# Substitutions in a minibinder against an Umboniibacter acetyltransferase

The starting design was an 86-residue helical minibinder that laid its second and third helices against strands and loops of its target, the [SSU ribosomal protein S18P]-alanine acetyltransferase from Umboniibacter. All structures and binding effects described here were computed, not measured.

Target sequence: MDSSALEGYKFTVLHESHFEAVKGLEQGSHSHPWSNANILSALCSTRTQVLGFLDPQSELAAYAVFDSVLDEITLQNIAVDLGHRRKGLAYKLIESAWSIFPNTTTQFLEVRESNTSAISLYEKLGFVEVGVRNNYYPCDRKGREDAIIMALTRLDD

Starting binder sequence: NFVEILKRLLKRSGFSDDQIERIIKRLLKILEKLVRFQMRQQLEEEEKSEDKEESEDEKAEELEKIVESQKEVVIKQLEKWLKRRQ

The two are predicted to dock like this:
């Protein structure tokens, strides 16, 4: 695992024992947080991996949930604690997924069209828009919002 | 043609013939995945409509349109990947 770039943060794979930490960060980060059952399923499932960064006090600073099928992974959820943002944690979580899933050739994700900061991050990582799902996400304010579908391809060994 | 465009981009970037062959195979697999993903999305949309029926000719035209659009996506992915290696 590449350990460069993030001074003082420790990359780790999260397990069921991290449930309370993931729950807390999820509730603080998303307007439509995952249920407890979905969080536990992600932490316990053989087809998912939950990747995280711990801060210097060993508190959870960020995590990402990946579902793996054959040579594809899907980023299903990602959160960075408010106090740890703008340090490249989300970038490094997604980049590290290649090492965790060495047979993977493609990453997929879905993102709200209004989430311009996340889309910018994904474009910086090399993701390209591949489709749109109209009115996919519920919107707190009014109506529904499109999902942008993006893919990132590994072209070298 | 599409494969020749990919080969030319890779050749200009200095890849060996063996590397080009491997990268092309991966790019074609990615095209297949993207097309399959789009077809899945379209099927879900049709199921919600339920009163929509398409002829075999219309289905073939729609598939061809999807394939051509995803070829452009694959070219963009390759170009973006090549720029990051500079």
């Amino acid at each position: 695992m590449d350990s460069s770039a993030l001074e003082g943060y420790k990359f780790t794979v999260l397990h069921e024992s991290h449930f309370e930490a993931v729950k807390g960060l999820e509730q603080g980060s998303h307007s439509h947080p995952w249920s407890n059952a979905n969080i536990l399923s992600a932490l316990c499932s053989t087809r998912t991996q939950v990747l995280g960064f711990l801060d210097p006090q060993s508190e959870l600073a960020a995590y990402a949930v990946f579902d793996s099928v054959l040579d594809e992974i899907t980023l299903q959820n990602i959160a960075v604690d408010l106090g740890h943002r703008r340090k490249g944690l989300a970038y490094k979580l997604i980049e590290s997924a290649w090492s965790i899933f060495p047979n993977t050739t493609t990453q997929f994700l879905e993102v709200r069209e209004s989430n311009t900061s996340a889309i910018s991050l994904y474009e910086k990582l090399g993701f390209v828009e591949v489709g749109v799902r109209n009115n996919y996400y519920p919107c707190d304010r009014k109506g529904r919002e499109d999902a942008i579908i993006m893919a990132l391809t590994r072209l070298d060994d | 043609n599409f494969v020749e465009i990919l080969k030319r981009l890779l050749k200009r970037s200095g890849f060996s013939d063996d590397q080009i062959e491997r990268i092309i195979k991966r790019l074609l697999k990615i095209l297949e995945k993207l097309v399959r993903f789009q077809m899945r999305q379209q099927l879900e949309e049709e199921e919600k409509s339920e009163d929509k029926e398409e002829s075999e000719d219309e289905k073939a035209e729609e598939l061809e349109k999807i394939v051509e659009s995803q070829k452009e996506v694959v070219i963009k992915q390759l170009e973006k990947w090549l720029k990051r290696r500079q």

In the middle of the interface, binder Ile30, Leu34 and Phe37 covered target Thr153, Phe108, Val130 and Ile149, while binder Lys33 paired with target Asp71 and Glu72. At one end, binder Gln41 and Glu44 met target Arg133. At the other, binder Arg22, Arg26, Leu27, Trp81 and Arg85 gathered around the target's C-terminal tail of Leu155, Asp156 and Asp157.

Each candidate was made from the running best, initially this design, and replaced it only if predicted to bind better.

## Candidate 1: Arg26→Tyr

Binder Arg26, on helix 2, lay against target Leu155, hydrogen-bonded to the backbone of Asp156 and formed a salt bridge with Asp157. Applied to this binder, Arg26→Tyr was predicted to be detrimental to binding.

The variant could not be placed reliably on the target and was dropped. Tyrosine is stiffer than arginine and uncharged, so it probably suited the acidic tail less well.

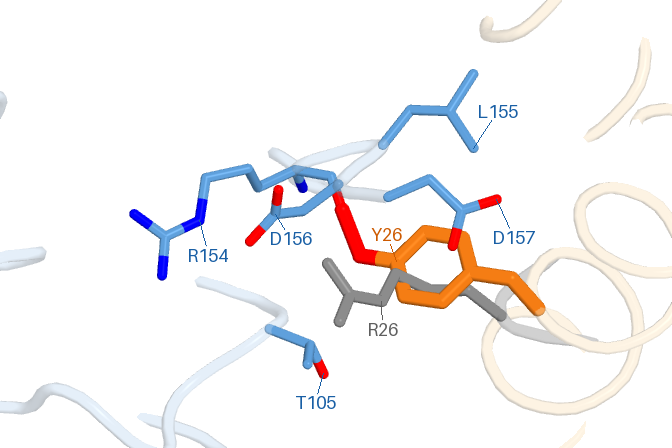
Arg26→Tyr, with the old side chain in gray, the new one in orange and target Thr105, Arg154, Leu155, Asp156 and Asp157 in blue. Dashes in these pictures mark polar contacts in a single prediction; the text follows the consensus of the predictions, so the two can differ.

## Candidate 2: Trp81→Phe

On helix 3, binder Trp81 rested against target Leu155 and Asp156. The Trp81→Phe substitution was roughly neutral for predicted affinity.

Phenylalanine touched the same residues, suggesting that a smaller aromatic ring could do the job. With no clear gain, tryptophan stayed.

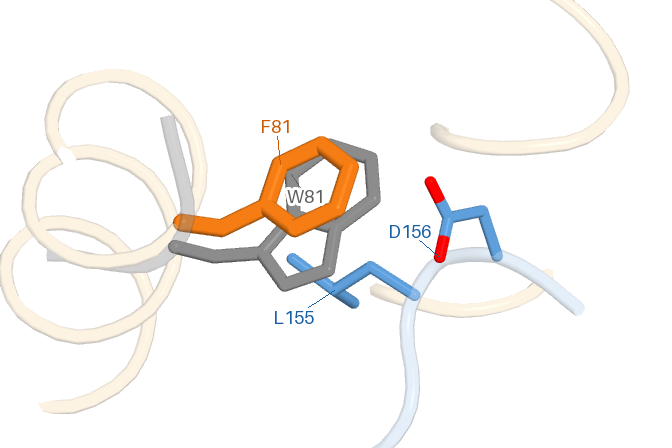
Trp81→Phe beside target Leu155 and Asp156.

## Candidate 3: Arg26→Tyr and Val73→Lys

This candidate combined Arg26→Tyr, facing the target's tail, with Val73→Lys on helix 3, where the valine touched target Val130. Given both substitutions, predicted binding dropped.

No dependable bound arrangement emerged, and neither change was kept. The tyrosine had already been unfavorable alone, so the lysine's own effect remained unclear.

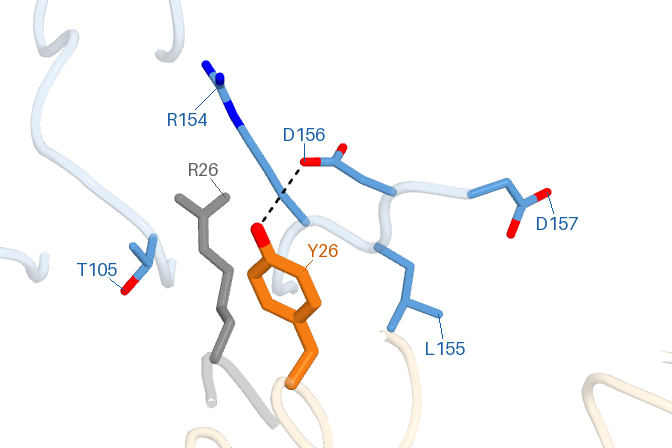
Arg26→Tyr with target Thr105 and Arg154 through Asp157.

## Candidate 4: Leu27→Phe and Leu78→Ile

Binder Leu27, on helix 2, sat against target Leu155, which binder Leu78 only grazed from helix 3. The computed outcome of Leu27→Phe with Leu78→Ile was a loss of target engagement.

The variant's position was too uncertain to show new contacts, and both leucines stayed. A bulkier ring or a branch close to the backbone may have disturbed the fit around target Leu155, but neither substitution was tried alone.

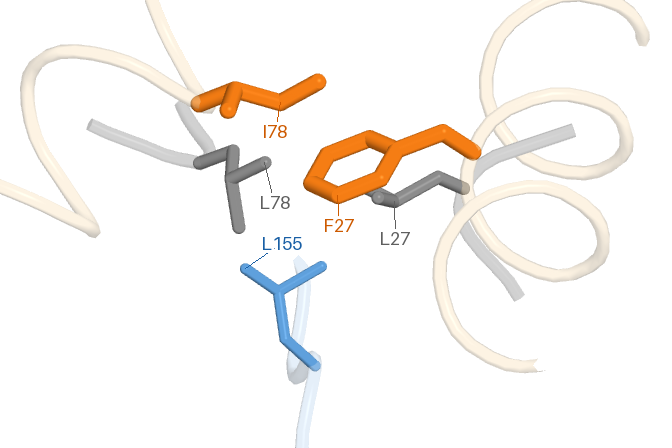
Leu27→Phe and Leu78→Ile around target Leu155.

## Candidate 5: Leu78→Met

Leu78→Met put a flexible side chain where the binder had only glancing contact with target Leu155. Following this substitution, the target was expected to be bound about as well as by the running best.

Methionine made fuller contact with target Leu155, but binder Gln77 lost its hydrogen bond to target Thr153. The two effects may have cancelled, and the starting design remained the running best.

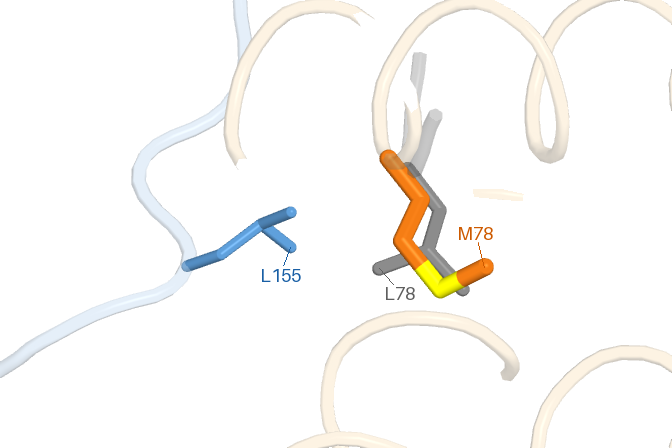
Leu78→Met next to target Leu155.

## Candidate 6: Ile23→Val

Binder Ile23, on helix 2, just brushed target Leu155. The Ile23→Val variant was predicted to be affinity-preserving.

The shorter valine made no consistent contact with the target, and binder Arg85 lost its salt bridge to target Asp156. Neither interaction seemed essential here, and the substitution was not carried forward.

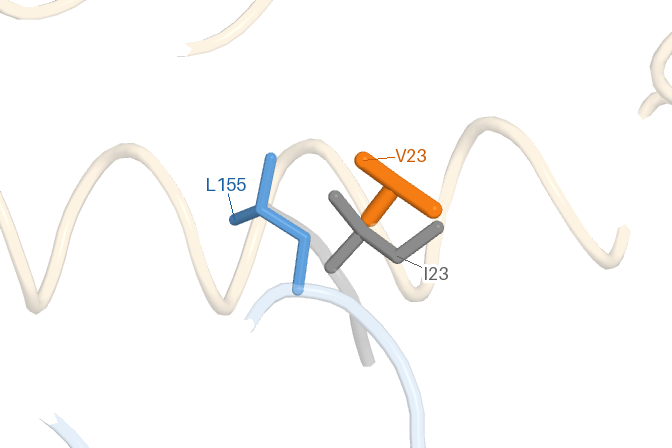
Ile23→Val near target Leu155.

## Candidate 7: Arg26→Lys and Gln41→Val

Binder Arg26 held the target's tail, while Gln41, farther along helix 2, touched and hydrogen-bonded to target Arg133. Applied together, Arg26→Lys and Gln41→Val were predicted to benefit binding.

Lys26 kept the salt bridge to target Asp157 and hydrogen-bonded to the backbone of Leu155. Val41 gave up the hydrogen bond but lay against both target Arg133 and Ile149, while binder Trp81 lost contact with target Asp156. Preserving the charge at one site while adding nonpolar contact at the other may explain the gain, though neither substitution could be credited alone. Both entered the running best.

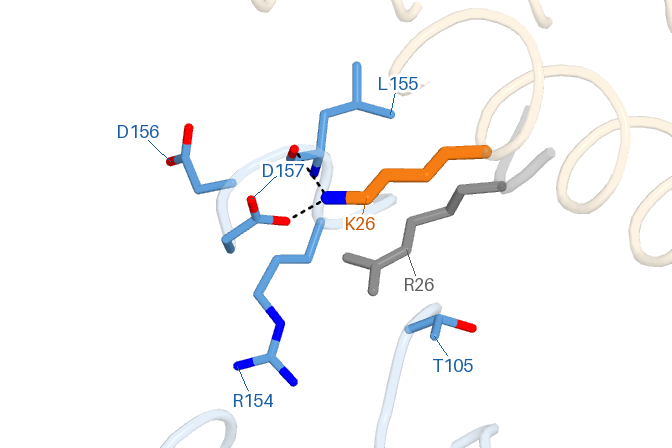
Arg26→Lys with target Thr105 and Arg154 through Asp157.

## Candidate 8: Lys26→Asn

Binder Lys26 now linked to the backbone of target Leu155 and the side chain of Asp157. The Lys26→Asn substitution reduced predicted affinity.

The modelled complex was unreliable, and lysine stayed. Asparagine can form hydrogen bonds but is short and neutral. Together with the tyrosine result, this suggested that the position needed a positive charge on a long side chain.

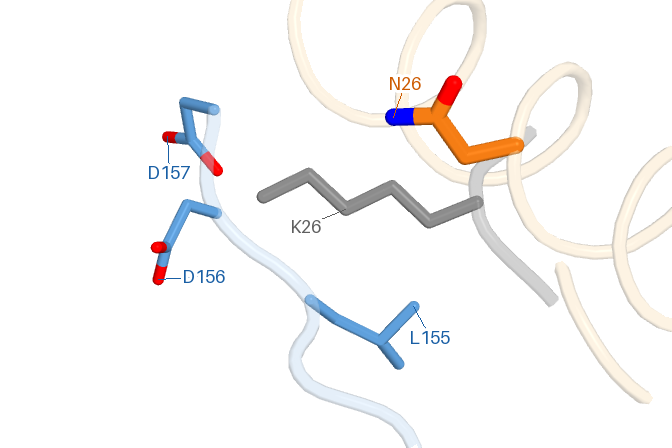
Lys26→Asn beside target Leu155, Asp156 and Asp157.

## Candidate 9: Gln38→Met

Binder Gln38, on helix 2, hydrogen-bonded to the backbone of target Val130. Given Gln38→Met, predicted binding rose.

Methionine lay across target Val130, Gly131 and Ile149. Elsewhere, binder Ile30 reached target Leu155, and binder Glu45 formed a salt bridge with target Arg133. This largely nonpolar strand surface probably gained more from hydrophobic cover than from a hydrogen bond that water could also supply. Met38 was carried forward.

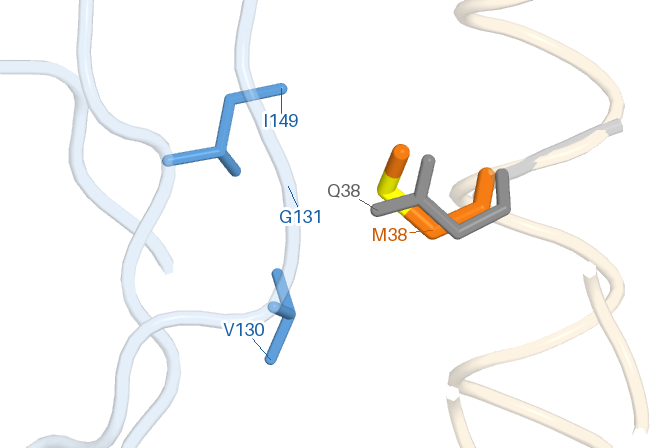
Gln38→Met with target Val130, Gly131 and Ile149.

## Candidate 10: Phe37→Leu

The neighboring binder residue, Phe37, contacted target Phe108 and Ile149. The computed outcome of Phe37→Leu was an improvement in target engagement.

Leucine kept only the contact with target Phe108. Binder Lys33 and Arg85 regained salt bridges to target Glu72 and Asp156, respectively, and binder Leu34 again touched target Val130. However, binder Ile30 lost target Leu155, and binder Met38 lost target Val130 and Ile149. The smaller side chain may have let the helix settle differently, although these mixed changes did not clearly explain the gain. Leu37 joined the running best.

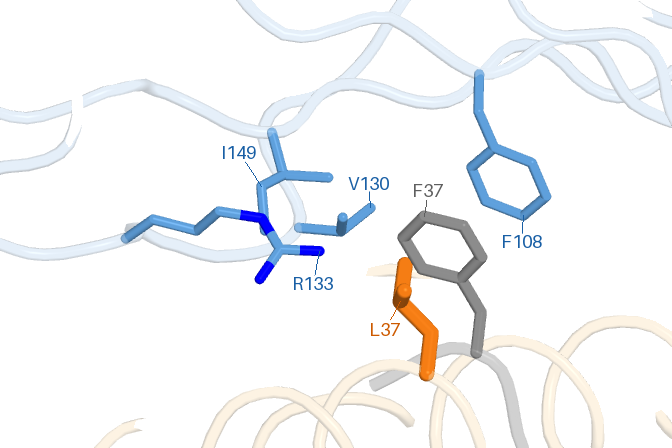
Phe37→Leu among target Phe108, Val130, Arg133 and Ile149.

## Candidate 11: Lys26→Pro

In the running best, binder Lys26 touched target Leu155, hydrogen-bonded to the backbones of Leu155 and Asp156, and paired with Asp157. Following Lys26→Pro, the target was expected to be bound far more weakly.

No trustworthy placement was found, and the candidate was discarded. Proline removes the charge and also lacks the backbone amide hydrogen that a helix relies on, so it probably distorted helix 2 as well.

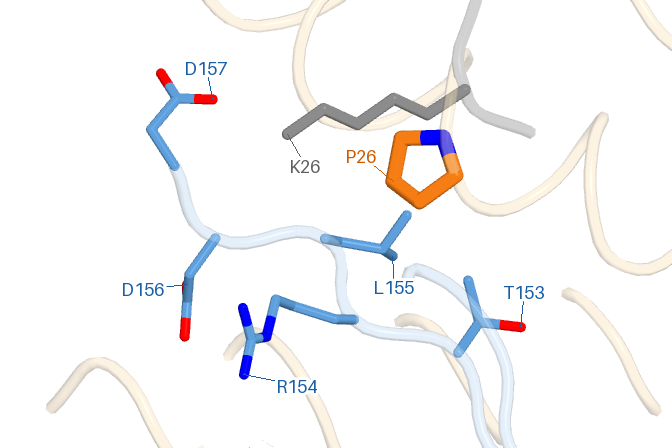
Lys26→Pro, overlaid on the earlier design's pose, with target Thr153 through Asp157.

## Candidate 12: Ile30→Phe

Binder Ile30, in the middle of helix 2, touched target Thr153. The Ile30→Phe variant was predicted to be strongly affinity-enhancing.

The ring spanned target Thr106, Ala151 and Thr153, whose small side chains probably left room that isoleucine had not filled. Binder Lys29 gained a salt bridge to target Asp71, binder Met38 returned to target Val130, and binder Gln77 hydrogen-bonded to the backbone of target Gly126. Binder Lys76 and Lys80 lost contact with target Val128. This candidate became the running best.

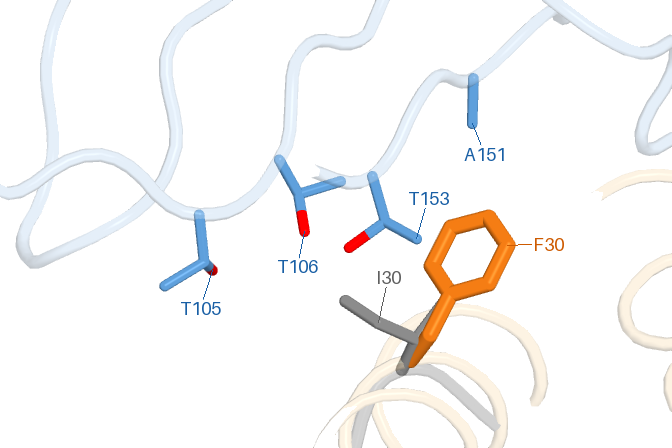
Ile30→Phe with target Thr105, Thr106, Ala151 and Thr153.

## Candidate 13: Glu44→Leu

Binder Glu44, toward the end of helix 2, formed a salt bridge with target Arg133. Applied to this binder, Glu44→Leu was predicted to be highly detrimental to binding.

The variant had no well-defined position on the target, and glutamate stayed. Leucine cannot pair with arginine's charge, so the substitution probably removed an anchor from this end of the interface.

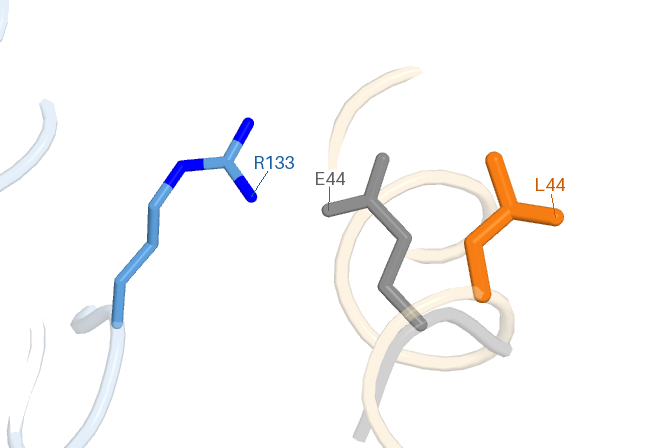
Glu44→Leu, overlaid on the earlier design's pose, with target Arg133.

## Candidate 14: Gln77→His

On helix 3, binder Gln77 contacted target Val128, Leu152 and Thr153 and hydrogen-bonded to the backbones of Gly126 and Thr153. The Gln77→His substitution was about neutral for predicted affinity.

Histidine lost the bond to target Gly126, kept the other contacts and reached target Leu155. This looked like an even trade, and glutamine was retained.

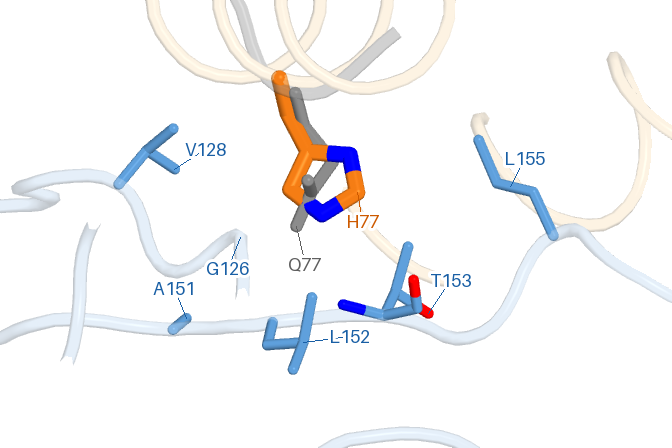
Gln77→His among target Gly126, Val128, Ala151, Leu152, Thr153 and Leu155.

## Candidate 15: Arg22→Lys

Binder Arg22, early in helix 2, formed a salt bridge with target Asp157. Given Arg22→Lys, predicted binding stayed roughly level.

The lysine had no lasting contact with the target. Binder Lys29 lost its bridge to target Asp71, while binder Arg84 gained a hydrogen bond to the backbone of target Lys124. Arg22 may have been dispensable because binder Lys26 also paired with target Asp157. The running best was unchanged.

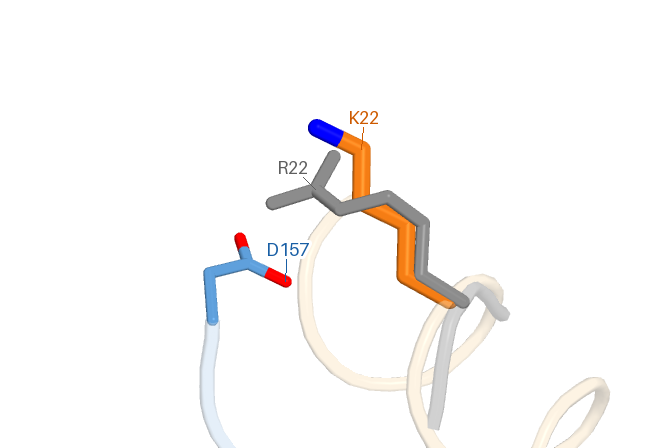
Arg22→Lys near target Asp157.

## The final design and what the target wants

The overall best was candidate 12, carrying Arg26→Lys, Ile30→Phe, Phe37→Leu, Gln38→Met and Gln41→Val. It was predicted to bind far better than the starting design, and its interface was modelled with confidence.

Final binder sequence: NFVEILKRLLKRSGFSDDQIERIIKKLLKFLEKLVRLMMRVQLEEEEKSEDKEESEDEKAEELEKIVESQKEVVIKQLEKWLKRRQ

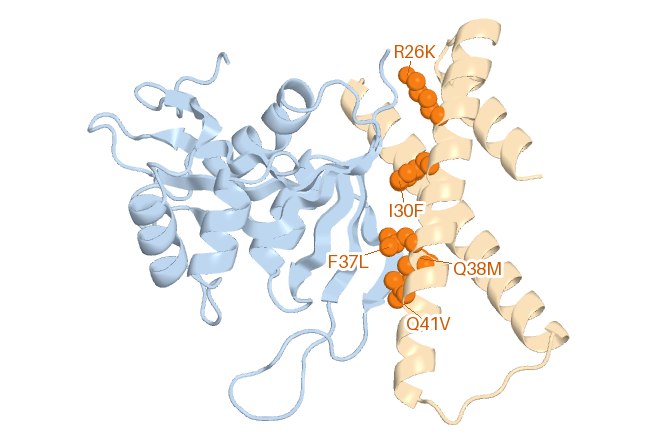
The whole final complex, with the target in pale blue, the binder in pale orange and the side chains that differ from the start as orange spheres.

The predictions favored a hydrophobic face on binder helix 2, shaped to fit the target's strands. The clearest gain came from an aromatic ring at binder position 30, over target Thr106, Ala151 and Thr153. Larger was not always better, since leucine outperformed phenylalanine at position 37, beside target Phe108. Methionine suited position 38, over target Val130 and Gly131, while valine at 41 was favored only as part of a pair. Helix 3 supplied supporting contacts and tolerated His77, Met78 or Phe81 without a clear gain.

The predictions also favored complementary charges flanking that face: lysine or arginine at binder position 26 for the target's acidic tail, and glutamate at 44 for target Arg133. They argued against neutral replacements at either site, especially proline at 26 and leucine at 44, and against combining Phe27 with Ile78 in the binder.